A phenylalanine on a short helix near the N-terminus was the most distinctive residue of the site chosen on this target, a ferrous iron transporter FeoA-like domain-containing protein from Planctomycetota. The binder was a 122-residue nanobody. All structures and outcomes were computed, so each change in binding is a prediction rather than a measurement.

Target sequence: MMDRTLQSSFSTTGKSQMEKTNTKTLDKIQAGTAVRIAAIEAGRGLKNRLAAMGLLADVDIRVVRNDGAGQIIISVKSSKIILGRGMSHKVFVVEI

Starting nanobody: QVQLQESGGGLVQAGGSLRLSCAASGRTSSTLKYGWFRQAPGKEREFVAAVRRSSGSTYNADSVKGRFTISRDNAKNTVSLQMNSLKPEDTAVYYCAAESYVPRTGELEDYWGQGTQVTVSS

The two are predicted to dock like this:
């Protein structure tokens, strides 16, 4: 199965040689938005727990629900995952 | 920052094969993915193939699907493009690319090699 997200994440569709894209933390992403994980800036324990849930750099996810003050619900390959603010503010993403 | 150096380009007859290589150096541990792009004279640069650095999963453009295979070797910090069943329309300068996260700025940045010429004669 081809991973089409790899094509869309390069900023080079006939354009400049060097481009920069700012990241946001996952807790700031509105529901309905698809994002790609750029980095997880956390200690090894938390990073390993997120990895076990499928949350790794360069993985695509969709924010299903975000109330802005509490838990965030995301979708990873059709599975839904609930993250608290302690996790979501450490996950850095870019919108797709 | 990441530096990329392509090699393996050249002249080949249609139907032939060629293997491109790209040596990556610098902060490669922050690289999310590598890719190959190409640019023919008078045309815009186009996507050819990409590979995720961590998982090794790949994606090829439709125009090269079944003919080209991208791979990477994280121990050697190399990216390769095996090109089979080459056609004259594959003639282009091929560029290696990397997308990397920059912790200091919180940005994703694209890094590019100098390019290597591939010429497919009929």
């Amino acid at each position: 199965m081809m991973d089409r997200t790899l094509q869309s994440s390069f900023s080079t569709t006939g354009k400049s040689q060097m481009e920069k894209t700012n990241t946001k933390t996952l807790d700031k992403i509105q529901a309905g938005t698809a994002v790609r994980i750029a980095a997880i800036e956390a200690g090894r324990g938390l990073k390993n727990r997120l990895a076990a849930m499928g949350l790794l750099a360069d993985v695509d996810i969709r924010v299903v629900r975000n109330d802005g003050a509490g838990q965030i619900i995301i979708s990873v390959k059709s599975s839904k995952i609930i993250l608290g603010r302690g996790m979501s503010h450490k996950v850095f993403v870019v919108e797709i | 920052q990441v530096q990329l150096q392509e090699s393996g380009g050249g002249l080949v007859q249609a139907g032939g094969s060629l293997r491109l290589s790209c040596a990556a150096s610098g902060r490669t541990s922050s690289t999310l993915k590598y890719g190959w792009f190409r640019q023919a004279p008078g045309k815009e640069r186009e996507f050819v193939a990409a590979v995720r650095r961590s998982s090794g999963s790949t994606y090829n453009a439709d125009s090269v699907k079944g003919r080209f295979t991208i791979s990477r070797d994280n121990a050697k910090n190399t990216v390769s493009l095996q090109m089979n069943s080459l056609k004259p329309e594959d003639t282009a300068v091929y560029y290696c690319a990397a997308e990397s996260y920059v912790p200091r700025t919180g940005e994703l940045e694209d890094y590019w090699g100098q390019g290597t010429q591939v010429t497919v004669s009929s």

Numbering is sequential along each chain and follows no antibody scheme. In the starting model, the target's Phe10 lay against nanobody Lys33, Phe37, Ala97 and Asp110. CDR3 ran along target residues 18 to 23, while CDR1 and CDR2 met target Asp58. Each variant was made by mutating the best nanobody so far, called the baseline, and was compared with it.

## Variant 1: positions 57 and 101

Ser57→Pro altered a CDR2 residue with no steady contact. Tyr101→Trp replaced a CDR3 ring that lay on target Thr23, Ala38, Ala39 and Glu41, hydrogen bonding to the last. The variant came out ahead in the prediction and became the baseline. Pro57 remained uninvolved, while Trp101 hydrogen bonded to Thr23, retained the other packing and reached target Phe92. The broader ring probably covered this patch better, although the proline may have contributed.

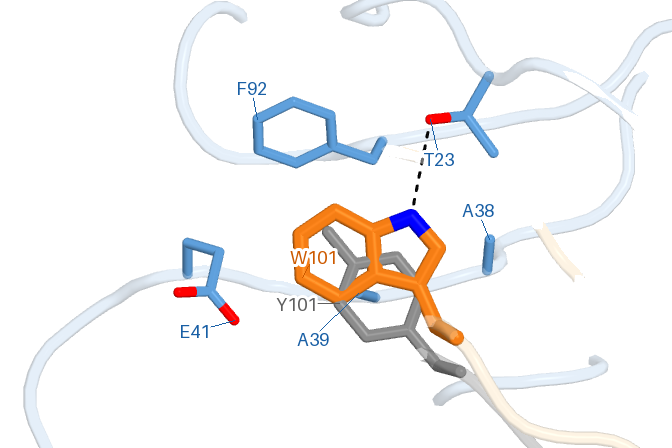
Tyr101→Trp with target Thr23, Ala38, Ala39, Glu41 and Phe92; close-ups show the old side chain in gray, the new in orange and target residues in blue. Here and below, any dashes link polar atoms that lie close in one sampled model; the text goes by what most predictions agree on, which may be fewer bonds.

## Variant 2: positions 55 and 110

Ser55→Asp changed a CDR2 residue that grazed target Leu56, and Asp110→Phe removed a CDR3 hydrogen bond to the backbone of target Ser11. A large predicted loss followed, and neither was kept. The pose shifted, with Phe110 and nanobody Ala50 against target Phe10 and Asp55 making no lasting contact. The rigid ring may have displaced the helix, but the new charge could also have been responsible.

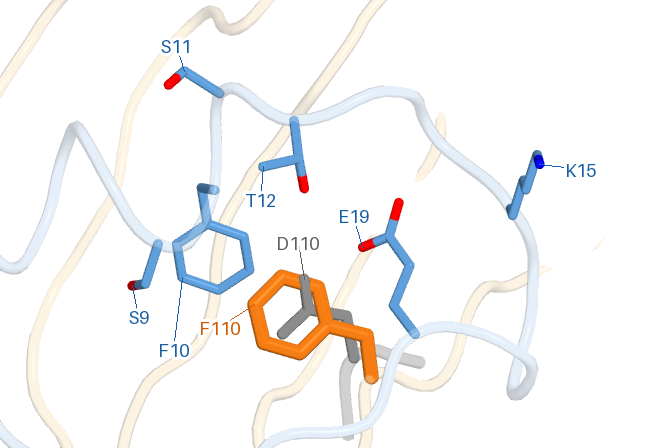
Asp110→Phe near target Phe10, Ser11 and Glu19.

## Variant 3: position 101

Trp101→Phe shrank the ring that spanned target Ala38, Ala39, Glu41 and Phe92 and hydrogen bonded to Thr23. It ranked lower, so tryptophan stayed. Phe101 still touched most of the patch but lost Ala38 and the hydrogen bond, suggesting that both the indole's area and its NH group were useful.

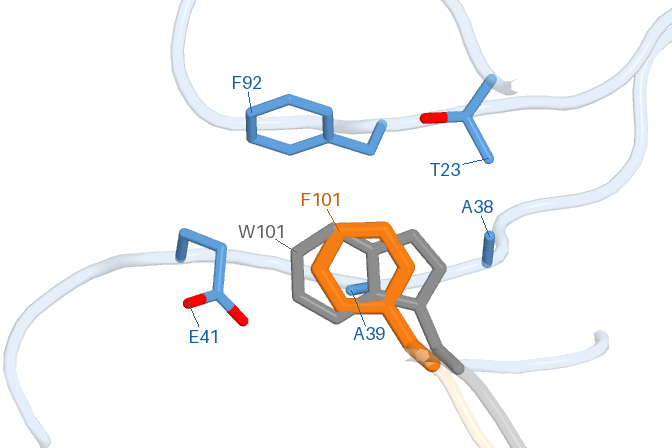
Trp101→Phe with target Thr23, Ala38, Ala39, Glu41 and Phe92.

## Variant 4: positions 99, 108 and 111

Glu99→Arg, Leu108→Phe and Tyr111→Gly all lay in CDR3. Glu99 had formed a salt bridge with target Arg36 and contacted Ser9 and Phe10. Leu108 had paired its backbone with target Thr21 and rested on Ala38 and Val94, while Tyr111 had no stable partner. The modelled interface deteriorated severely, and the set was discarded. No reliable pose emerged. Repulsion from Arg36 or crowding at position 108 was plausible, but the effects could not be separated.

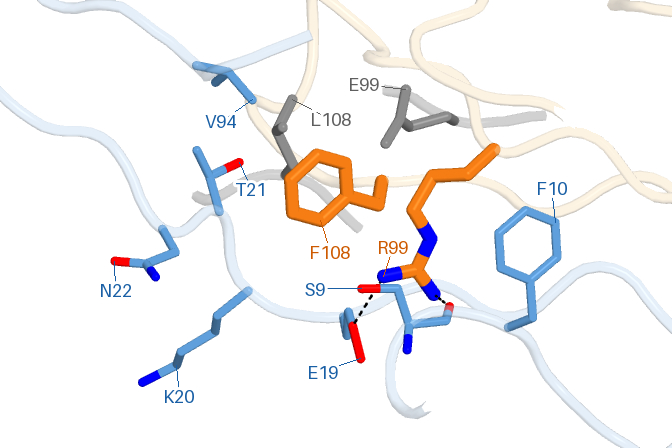
Leu108→Phe and Glu99→Arg near target Ser9, Phe10, Thr21 and Val94.

## Variant 5: position 52

Arg52→Gln neutralized a CDR2 residue that held target Asp58 through a salt bridge, packing and a hydrogen bond to its backbone. This variant fell far behind in the prediction and was dropped. It could not be placed with confidence, probably because the shorter, uncharged glutamine could not replace the ion pair.

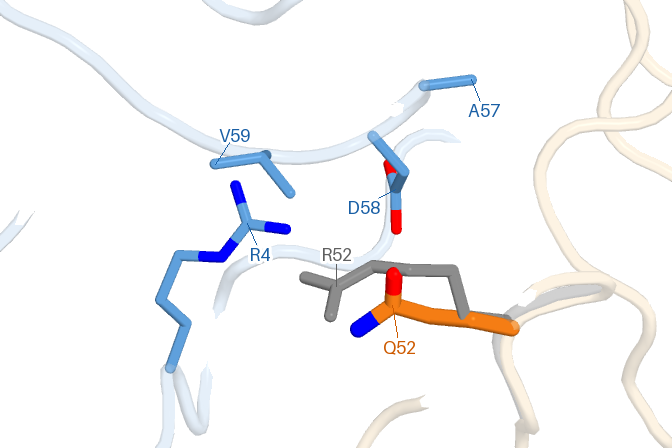
Arg52→Gln, overlaid on the baseline pose, near target Ala57, Asp58 and Val59.

## Variant 6: position 106

Gly106→Asp added a side chain where the CDR3 main chain hydrogen bonded to target Thr23. The result was a large predicted loss, and glycine was retained. The model gave no dependable pose to explain it, though a carboxylate held so close to the backbone may have been poorly accommodated against the target.

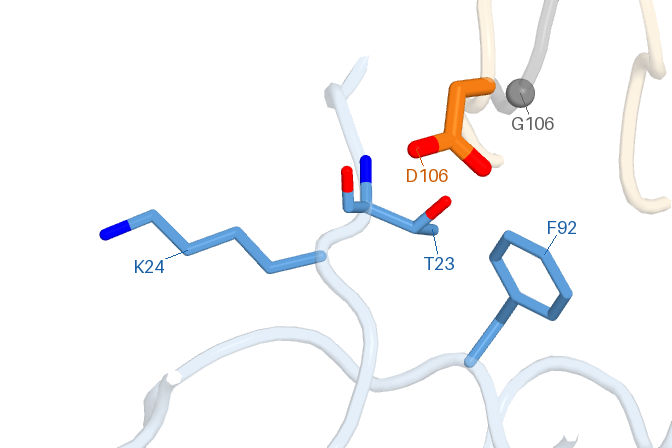
Gly106→Asp, overlaid on the baseline pose, near target Thr23, Lys24 and Phe92.

## Variant 7: positions 34, 35 and 57

Tyr34→Phe and Gly35→Trp changed CDR1 residues that only brushed target Phe10, and Pro57→Leu changed one with no steady contact. The combination ranked far lower and was not kept. Its placement was uncertain. A tryptophan in place of glycine may have filled space needed by Phe10 or disturbed the nanobody's fold, but it was not tested alone.

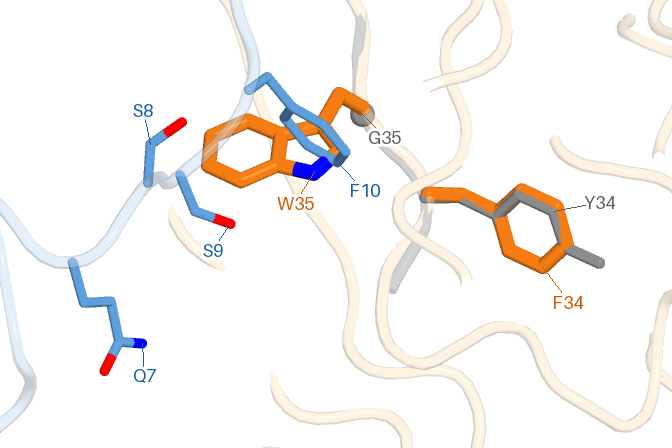
Gly35→Trp and Tyr34→Phe, overlaid on the baseline pose, near target Gln7 to Phe10.

## Variant 8: position 59

Tyr59→Trp enlarged a CDR2 residue that lay against target Gln7 and hydrogen bonded to it. Predicted binding fell sharply, leaving the baseline unchanged. No convincing complex was obtained, and the indole may have been too bulky beside the target's N-terminal segment.

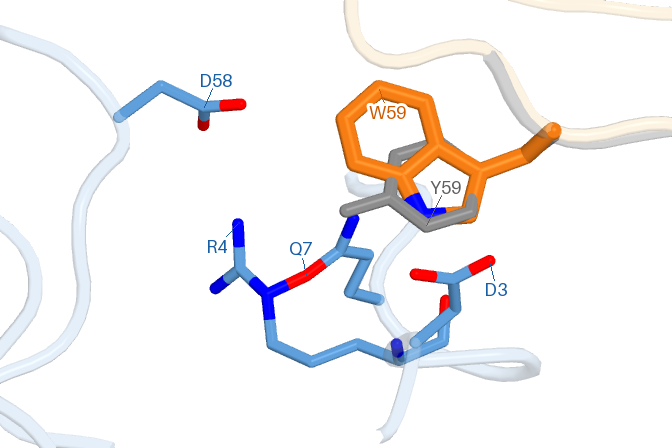
Tyr59→Trp, overlaid on the baseline pose, near target Asp3, Arg4, Gln7 and Asp58.

## Variant 9: position 106

Gly106→Gln returned to the glycine whose main chain bonded to target Thr23. It produced a predicted gain and was carried forward. Gln106 preserved those bonds and added packing on target Phe92. Nanobody Trp101 exchanged its hydrogen bond to Thr23 for one to Glu41, Asp110 paired its backbone with target Glu19, and Glu107 lost target Asn22. The position evidently had room for a side chain, and glutamine's length and neutrality probably suited the aromatic neighbour better than aspartate had.

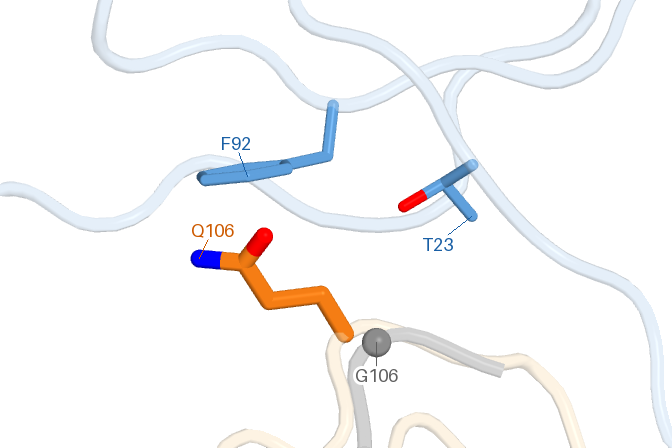
Gly106→Gln with target Thr23 and Phe92.

## Variant 10: positions 108 and 110

Leu108→Phe and Asp110→Asn changed two residues backbone-paired with the target: Leu108 with Thr21, its side chain on Ala38, and Asp110 with Glu19. The pair came out far behind in the prediction and was set aside. The pose was unresolved. Phe108 had now appeared in two large losses, hinting that it was too big, though each time other mutations accompanied it.

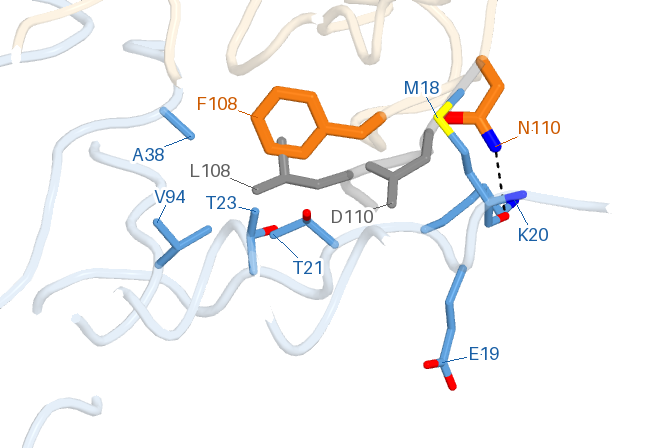
Leu108→Phe and Asp110→Asn near target Glu19, Thr21, Ala38 and Val94.

## Variant 11: position 52

Arg52→Gln was tried on the newer baseline, where the arginine still made its salt bridge and backbone contact with target Asp58. It again ranked far lower and was rejected. With no trustworthy pose, the added glutamine at 106 had apparently not made this ion pair dispensable.

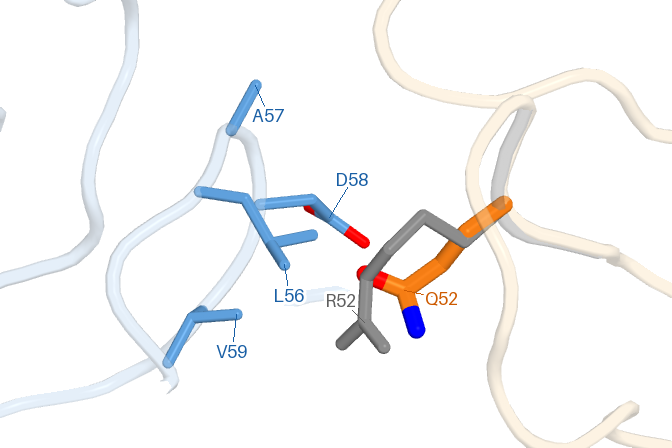
Arg52→Gln, overlaid on the baseline pose, near target Leu56 to Val59.

## Variant 12: positions 32 and 101

Leu32→Ile changed a CDR1 residue resting on target Ala38, Ala57 and Asp58. Trp101→Tyr restored the original ring where tryptophan covered target Thr23, Ala38, Ala39, Glu41 and Phe92. The modelled interface deteriorated greatly, and both were dropped. Ile32 kept the same partners, but Tyr101 held only Ala39 and Glu41. The pose shifted, separating nanobody Lys33 from target Leu6 and Ser9 and breaking the Glu99 salt bridge to target Arg36. The smaller ring probably contributed, and isoleucine's branching may have too.

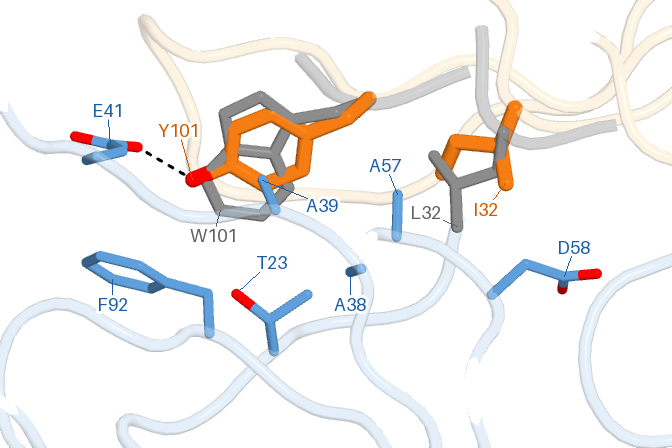
Trp101→Tyr and Leu32→Ile with target Thr23, Ala38, Ala39, Glu41, Ala57, Asp58 and Phe92.

## Variant 13: position 111

Tyr111→Glu replaced a CDR3 ring lying on target Met18. The prediction was essentially unchanged, and the baseline stood. Glu111 also touched Met18, while nanobody Lys33 lost contact with target Leu6. Tolerance of such different chemistry suggested a peripheral position.

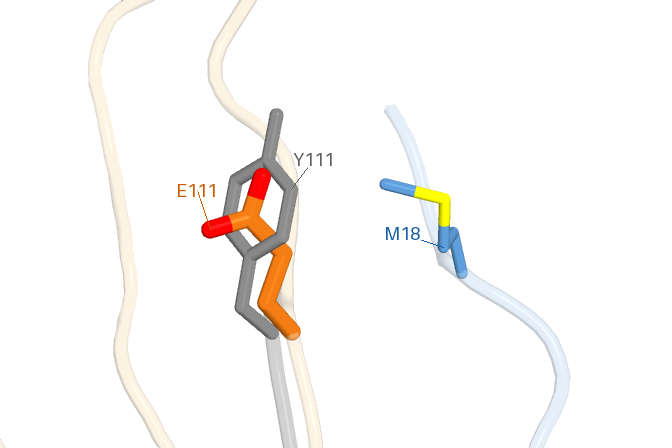
Tyr111→Glu with target Met18.

## Variant 14: position 97

Ala97→Glu changed a small residue at the base of CDR3 that touched target Phe10. The predicted loss was large, so alanine remained. The model settled on no clear pose, probably because a longer, charged side chain did not suit the nonpolar seat for the phenyl ring.

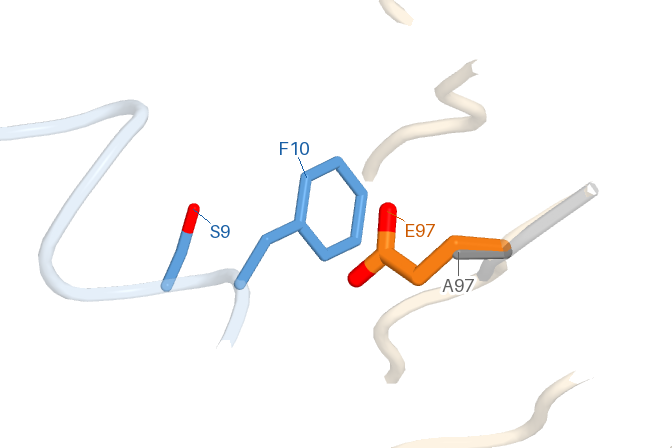
Ala97→Glu, overlaid on the baseline pose, near target Ser9 and Phe10.

## Variant 15: positions 59, 107 and 110

Tyr59→Asp, Glu107→Thr and Asp110→Met were made together. Tyr59 had touched target Leu6, Glu107 had lain along target Lys20 and Thr21, and Asp110 had paired with target Glu19. The modelled interface improved, and all three entered the baseline. Asp59 kept Leu6, Thr107 added target Asn22, and Met110 reached target Phe10 while preserving the backbone pairing. On the nanobody, Ala50 replaced Ala97 against Phe10, Trp112 hydrogen bonded to Glu19, and Tyr111 left target Met18. Flexible methionine may have fitted Phe10 better than phenylalanine did, but no mutation could be credited individually.

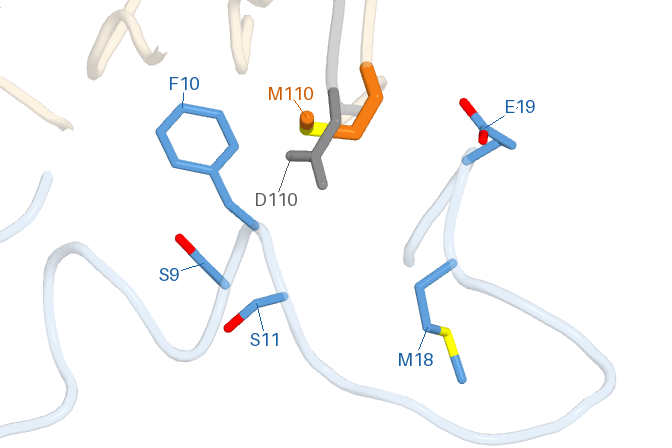
Asp110→Met near target Phe10, Met18 and Glu19.

## Variant 16: positions 33 and 106

Lys33→Gly removed a CDR1 side chain that hydrogen bonded to target Ser9 and the Thr5 backbone, lay on Leu6 and Phe10, and formed a salt bridge with Asp58. Gln106→Gly removed the side chain on target Phe92. The variant ranked lower and was not adopted. Gly33 only skimmed Phe10, and Gly106 kept just its bonds to target Thr23. New contacts, including a salt bridge from nanobody Arg52 to target Asp60, apparently did not compensate. Both truncations plausibly contributed.

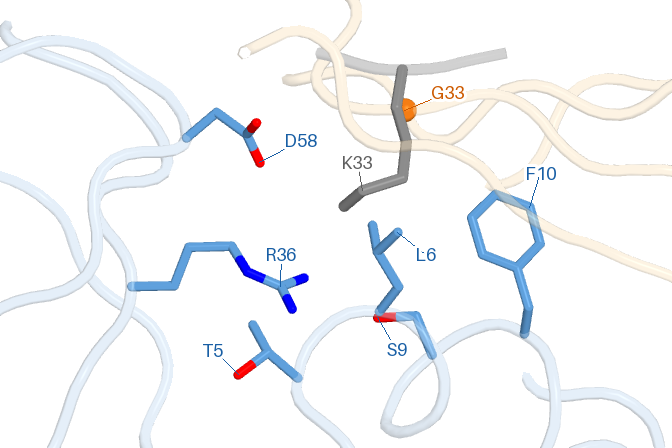
Lys33→Gly with target Thr5, Leu6, Ser9, Phe10, Arg36 and Asp58.

## What the predictions favored

Variant 15 was the best design, carrying Ser57→Pro, Tyr59→Asp, Tyr101→Trp, Gly106→Gln, Glu107→Thr and Asp110→Met. It ranked far above the starting nanobody, with a confidently modelled interface.

Final nanobody: QVQLQESGGGLVQAGGSLRLSCAASGRTSSTLKYGWFRQAPGKEREFVAAVRRSSGPTDNADSVKGRFTISRDNAKNTVSLQMNSLKPEDTAVYYCAAESWVPRTQTLEMYWGQGTQVTVSS

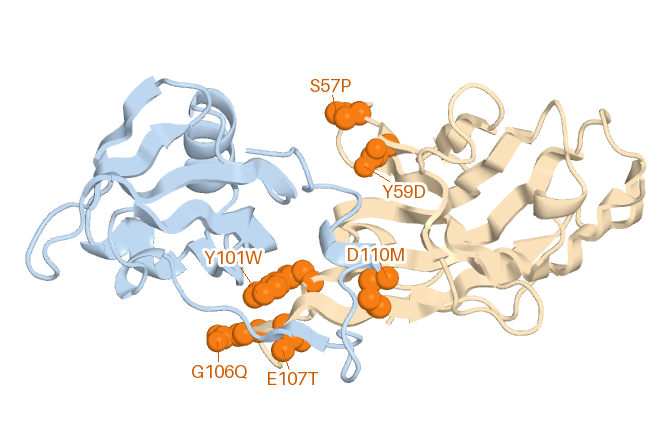
The final complex, with the target in pale blue, the nanobody in pale orange and side chains that differ from the start as orange spheres.

The predictions favored a largely nonpolar seat for target Phe10, lined by nanobody Phe37, Phe47, Ala50 and Met110 and flanked by Lys33 and Glu99. They favored complementary charges nearby, most clearly Arg52 on target Asp58, with Lys33 sharing that partner and Glu99 facing target Arg36. In CDR3, the best design paired the backbones of residues 106, 108 and 110 with target Thr23, Thr21 and Glu19. The target surface around Ala38, Phe92 and Val94 was best served by tryptophan at 101 and a long, neutral glutamine at 106, alongside the original Leu108. Position 111 appeared permissive.

Single mutations argued against neutralizing Arg52, placing an acid at 97 or 106, shrinking Trp101 and enlarging position 59. Bulky rings at 35, 108 and 110, arginine at 99 and glycine at 33 also accompanied predicted losses, but only in combinations, so the case for avoiding them was weaker.